User: What surface of the target, a HotDog ACOT-type domain-containing protein, does this 92-residue minibinder cover?

Target: MPTDTNPAGDIFGGWLVSQMDLAAGTAAAFRAQGRCVTVAIDSFIFHEPVIVGDEVSIYTKIVQTGRSSMVIHVETWRRARNTKDRRKVTQGKFTFVALDENRKPRPLPPEDGFDTVTA

Starting binder: DDDDDDDEYVFVQIIIKGPEDVVEENKDEIKERILKEVPELSEDLDIPVEGGGDLVVIAIPVPAKDVDFDRRRFYFEKDGVKVLVIIEARKR

This is the structural model for those sequences.
Amino acid sequence: MPTDTNPAGDIFGGWLVSQMDLAAGTAAAFRAQGRCVTVAIDSFIFHEPVIVGDEVSIYTKIVQTGRSSMVIHVETWRRARNTKDRRKVTQGKFTFVALDENRKPRPLPPEDGFDTVTA
Amino acid sequence: DDDDDDDEYVFVQIIIKGPEDVVEENKDEIKERILKEVPELSEDLDIPVEGGGDLVVIAIPVPAKDVDFDRRRFYFEKDGVKVLVIIEARKR
């Protein structure tokens, strides 16, 4: 019985949460234009089991910002192959804080939109 | 090198930065552009954030053997507004 030949369907809680944190961290780092750290993970709810052979997708959305903090809603969805039916597996909220070069909290930059990278 | 990547999955991260309205109105065209870069994402890709902010990250596990790139990116431009799309493969 292969232990690591399965598709994403053998993903269990700890590993899945670490992938959700990584995806949310990417969103946080992009918004903060720099280094961030996870300071809280909460409100985890598992709606469905993860099924061997199903496709798993992780979606992130920043839902609240403070001076240096970002609360990011993260959802994991599954879909059985050969269907378009998607079901939510879990969701949670991850809180990140933007850091300066001395690892201290710093203000988030303004939402500059999209023209800051015109060069 | 001979036994460290069989049966491995990587997450492909799709970063979409643009005004929510523009992304939602054009999500099918953006998805088609993404699928040209990573065909393994086929018709299973949903743009995940209705009513979300101007930045979303979608992470999808893909068999490592099907990912033949480190990073791709493009701009989708509509009515003078640019949407940045970055597609990254993250190895374990």

Model: It covers a helix face running from target W15 to R31, the neighbouring strand around target V56 to T60, and nearby loops. The binder's second strand pairs with that target strand, laying its sheet against the helix. All structures and outcomes here are computed, not measured, with each effect coming from a comparison of predicted interfaces.

User: Call the best design so far the parent. What happens with Y to V at position 75 and R to M at position 90?

Model: Predicted affinity stays about level, and the parent is kept. In the fourth strand, binder M90 gives up the arginine's hydrogen bond to target Q19 and its packing on L22. Binder V75 and L84 now rest against target F114, which may compensate.

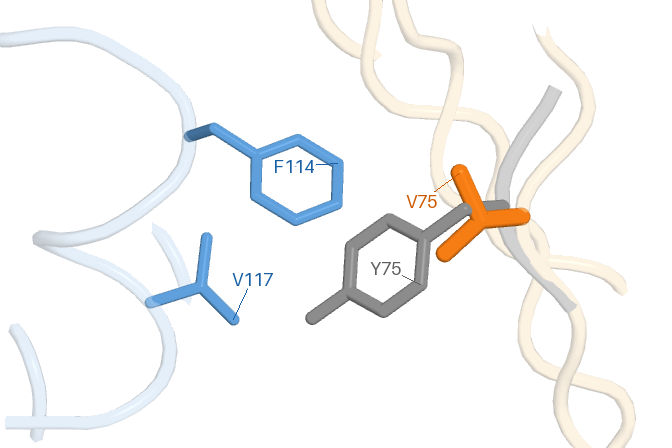
Y to V at position 75 near target F114 and V117, with the old side chain gray, the new one orange and target residues blue. Here and below, any dashes link polar atoms that lie close in one sampled model; a bond that most other predictions lack is treated as absent in the text.

User: What about E to S at position 50 with P to I at position 61?

Model: Predicted affinity rises sharply, and this mutant becomes the parent. Binder P61 lies against target V56 but has no backbone NH to donate. Isoleucine forms a backbone hydrogen bond with V56 and also reaches target W15 and Q19, as the pose shifts. In a loop, binder S50 makes a backbone hydrogen bond to target K61. Better strand pairing and packing are plausible causes, though neither replacement is tested alone.

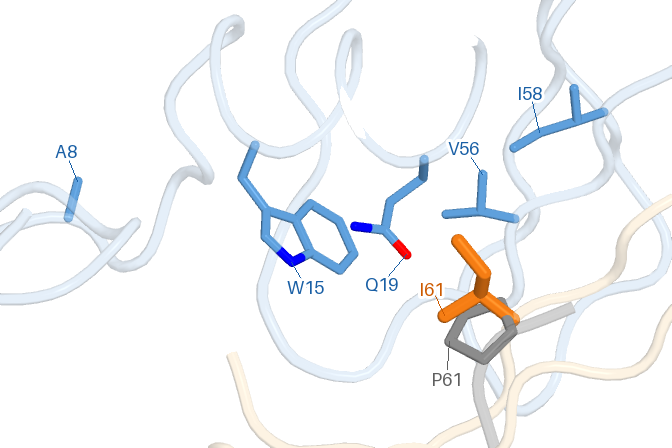
P to I at position 61, with target W15, Q19, V56 and I58.

User: And P to K at position 48 with V to H at position 56?

Model: This pair is expected to enhance affinity, so both replacements pass into the parent. Binder K48 keeps the loop's packing on target Y59 and adds a salt bridge to target E75, while binder H56 has no consistent partner. Binder S42, D44 and D46 also gain hydrogen bonds, suggesting that the whole loop sits better.

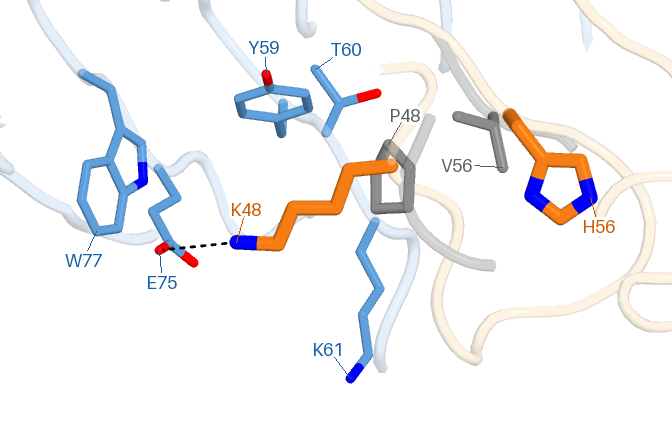
P to K at position 48 and V to H at position 56, with target Y59, T60 and E75.

User: How about F to Y at position 11 with I to A at position 15?

Model: Predicted affinity falls steeply, and the parent stays. In the first strand, binder I15 spans target T26, F30 and F114, whereas alanine reaches only F30. Binder Y11 loses the phenylalanine's packing on target L22 and merely grazes Q19. Either loss of nonpolar contact could be responsible.

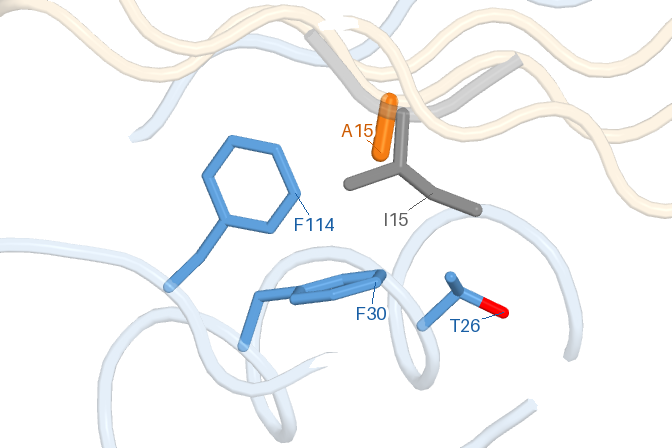
I to A at position 15, with target T26, F30 and F114.

User: What comes of P to I at position 63 with L to T at position 84?

Model: They are expected to reduce affinity and are not kept. Binder P63 nestles against target G53, D54 and R81; isoleucine trades that for a backbone hydrogen bond to R81. The smaller, more polar binder T84 loses the leucine's contact with target F30. Both may contribute.

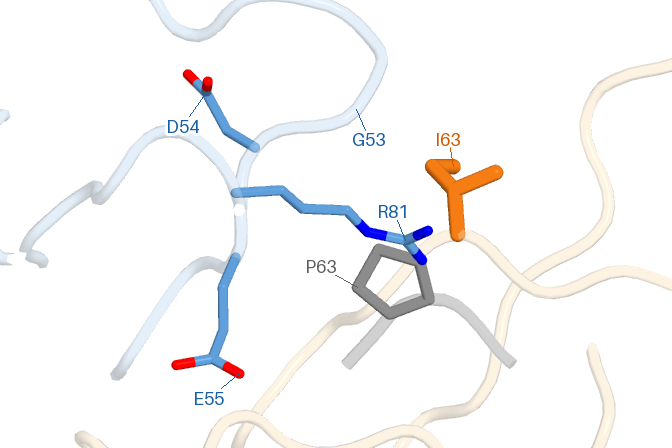
P to I at position 63, with target G53, D54 and R81.

User: What about D to Y at position 46 with I to T at position 60?

Model: Predicted affinity hardly moves, leaving the parent in place. Binder Y46 keeps the backbone hydrogen bond to target Y59 and adds packing on Y59 and R86, to no evident benefit. Binder T60 lies against target E55 just as isoleucine does.

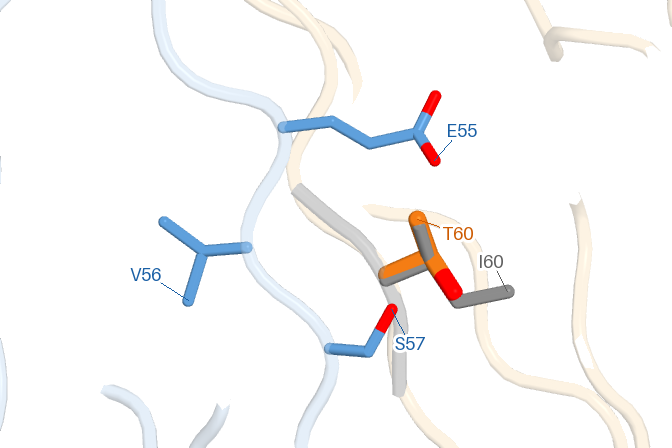
I to T at position 60, with target E55, V56 and S57.

User: And K to P at position 48 with A to L at position 59?

Model: Predicted affinity falls, so neither is adopted. Restoring binder P48 removes the salt bridge to target E75. Binder L59 reaches target Q19 and A23, but binder Y9 and F11 come away from the helix. The leucine may act as a wedge, though the loop change could also explain the drop.

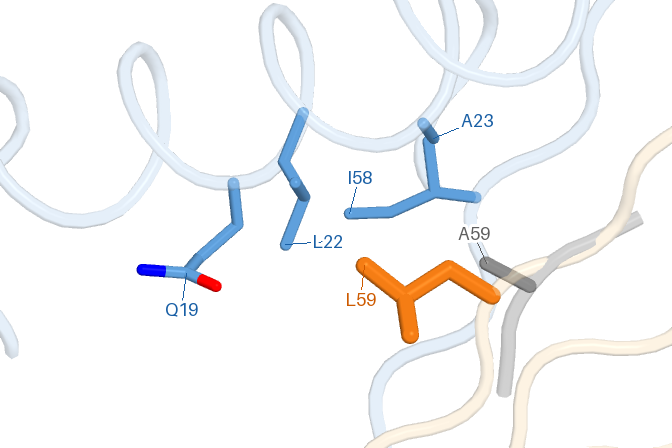
A to L at position 59, with target Q19, A23 and I58.

User: What does F to R at position 11 do alongside D to E at position 46?

Model: Affinity is expected to remain similar, and the parent stands. Binder R11 exchanges packing on target L22 for a hydrogen bond to Q19, and binder E46 forms a salt bridge with target R86. The ring thus seems dispensable here, hinting that the earlier alanine at position 15 matters more than its tyrosine partner.

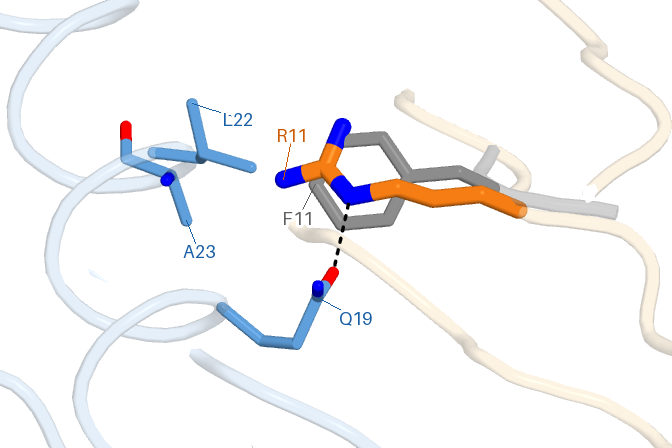
F to R at position 11, with target Q19, L22 and A23.

User: How about L to A at position 45 with R to K at position 73?

Model: There is little change in predicted affinity, and no new parent. Binder position 45 only brushes the target either way. Binder K73 loses the arginine's hydrogen bond to the backbone of target T116, and the salt bridge from binder K48 to target E75 also goes. These links may be minor, or offset by new hydrogen bonds from binder Y9 and E40.

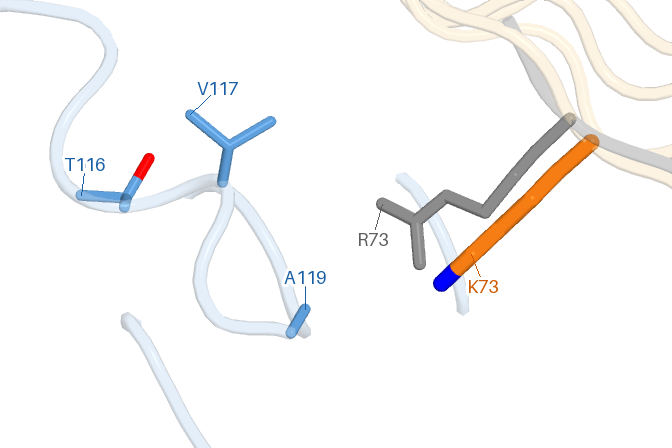
R to K at position 73, with target T116, V117 and A119.

User: What about S to A at position 50 with V to Y at position 57?

Model: This mutant is expected to reduce affinity greatly and is set aside. Binder V57 sits against target T26 and A27 while pairing with T60. Tyrosine keeps those contacts and adds target A23, but binder Q13 loses target T26 and binder F11 loses target L22. Since binder A50 still engages target K61, crowding by the ring seems the likelier cause.

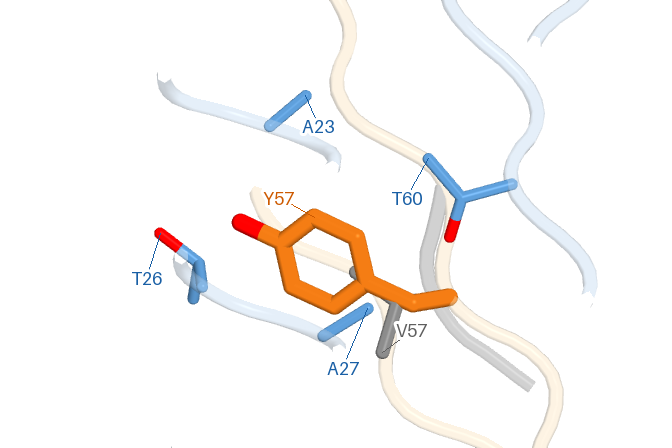
V to Y at position 57, with target A23, T26, A27 and T60.

User: And Y to D at position 9 with K to E at position 17?

Model: Predicted affinity falls far below that of the parent, which is retained. Binder D9 scarcely reaches target W15, where tyrosine packs. Binder E17 stays against target F114 but loses the lysine's hydrogen bond to the backbone of target E111. It also brings negative charge to an acidic loop, which may add repulsion.

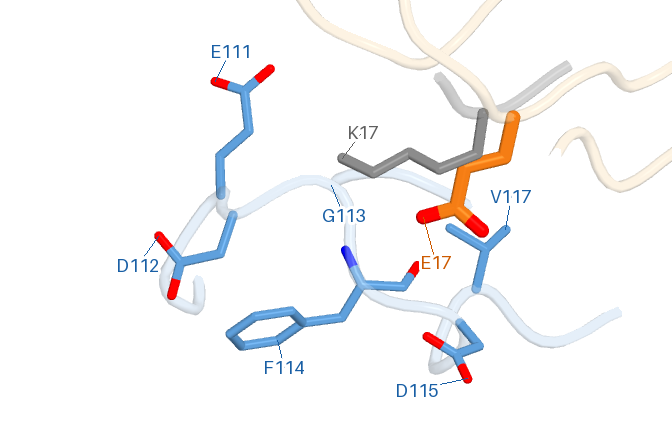
K to E at position 17, with target E111, D112, G113 and F114.

User: What happens with I to N at position 15 and R to M at position 71?

Model: Predicted affinity falls heavily, and the parent remains. The mutant cannot be placed reliably on the target, so its contacts are unknown. In the parent, binder R71 only skims target A119, while binder I15 occupies a largely nonpolar patch that probably suits a polar amide poorly.

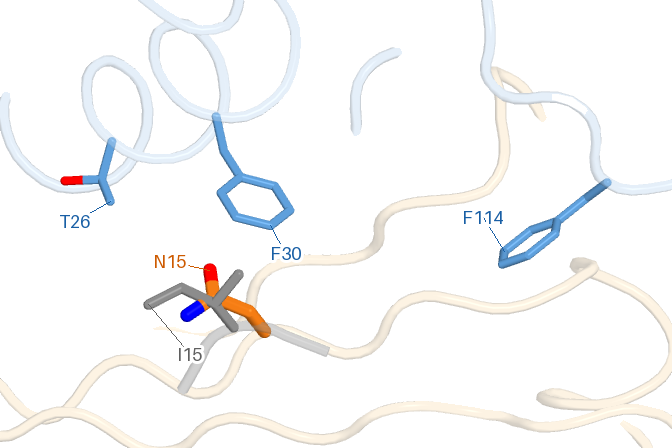
I to N at position 15, with target T26, F30 and F114.

User: How about A to I at position 59 with I to V at position 61?

Model: Together they are expected to reduce affinity substantially, and neither carries forward. Strand pairing survives, but the shorter binder V61 stops packing on target Q19 and V56. Binder I59 presses on target L22 and A23, while binder Y9, F11 and Q13 lose packing on the helix. Bulk seems to be added where room is scarce and removed where it is useful.

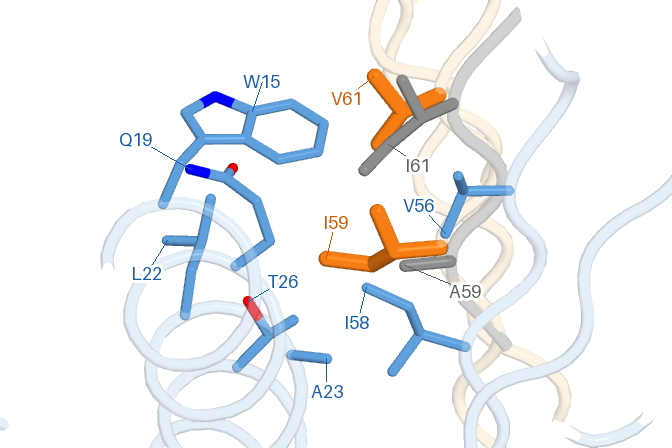
I to V at position 61 and A to I at position 59, with target W15, Q19, L22, A23 and V56.

User: What about I to N at position 58 with I to V at position 60?

Model: Predicted affinity is essentially unchanged, as is the choice of parent. Binder N58 still meets target Y59, and binder V60 still meets target E55. Side chains alternate along a strand, so these point away from the target helix, which may explain their tolerance.

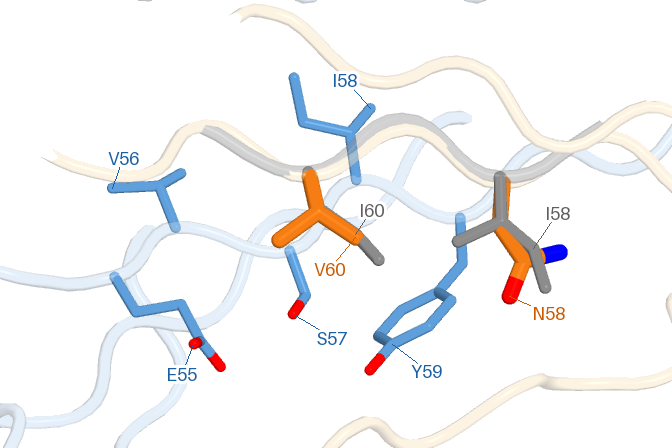
I to V at position 60 and I to N at position 58, with target E55, S57 and Y59.

User: And E to A at position 25 with I to L at position 61?

Model: A large fall in affinity is predicted, so the parent holds. Binder position 25, in a helix, has no lasting target contact either way. Binder L61 keeps target W15 and V56 but loses Q19, and the pose shifts, parting binder I15 from target F114. Leucine matches isoleucine in size, so branching appears to matter.

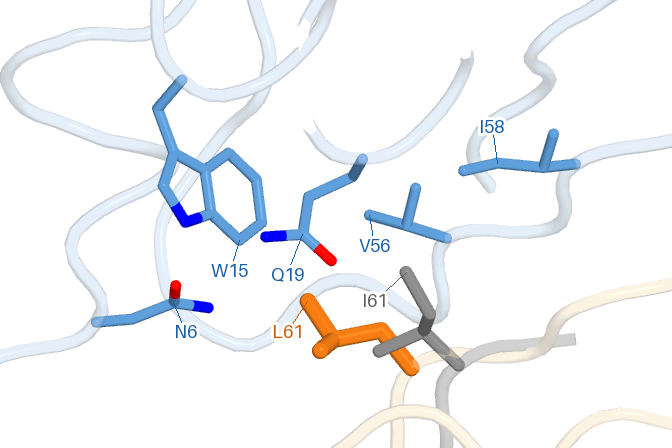
I to L at position 61, with target W15, Q19 and V56.

User: What if A to W at position 59 accompanies I to L at position 61?

Model: That is expected to reduce affinity severely, and the mutant is dropped. Binder W59 lies on target L22 and A23, binder L61 loses target W15 and Q19, and the binder shifts. The tryptophan's share is unclear, since the previous leucine mutant also fares badly.

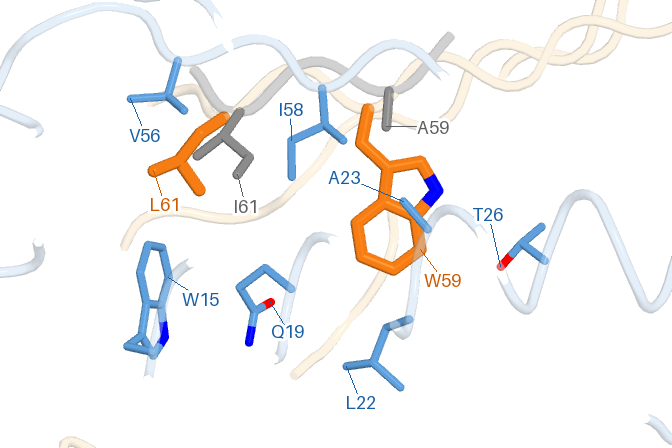
I to L at position 61 and A to W at position 59, with target W15, Q19, L22, A23 and V56.

User: How about L to I at position 55 with K to F at position 82?

Model: Predicted affinity falls a long way, and the parent is kept. Binder L55 covers target A27, F30 and R31, but isoleucine retains only A27. Binder F82 meets target V117 instead of F114, which binder I15 also loses. Either replacement may loosen the packing around target F30 and F114.

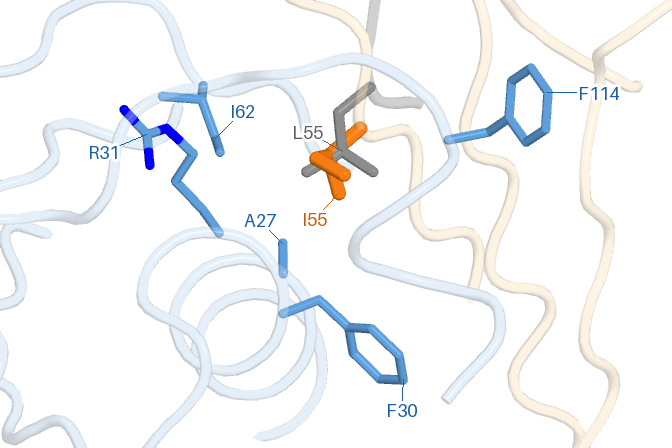
L to I at position 55, with target A27, F30, R31 and F114.

User: Which design is best overall?

Model: It carries P to K at position 48, E to S at position 50, V to H at position 56 and P to I at position 61. Its predicted affinity is far above the start's, and its interface is modelled with confidence.

Final binder: DDDDDDDEYVFVQIIIKGPEDVVEENKDEIKERILKEVPELSEDLDIKVSGGGDLHVIAIIVPAKDVDFDRRRFYFEKDGVKVLVIIEARKR

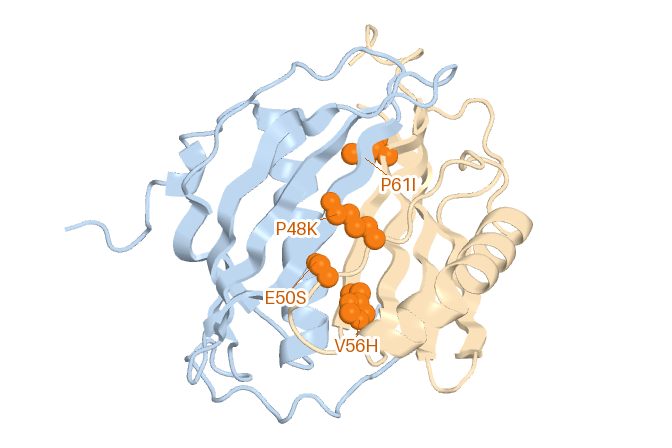
The final complex, with the target pale blue, the binder pale orange and side chains that differ from the start as orange spheres.

User: What does this target want from a binder?

Model: The predictions favor a strand that pairs with target V56, I58 and T60 and presents closely fitted nonpolar side chains to the helix: binder L55, a compact V57, a small A59 and I61. Beside it, they favor a hydrophobic binder I15 against target T26, F30 and F114, probably supported by an aromatic at position 9 and lysines at 17 and 48. Binder positions 46, 58 and 60 look more forgiving.

They argue against extra bulk at binder positions 57 and 59, small or polar residues at 15, acidic ones at 9 and 17, and even conservative replacements at 55 and 61. Because the replacements come in pairs, each single-position preference remains an inference.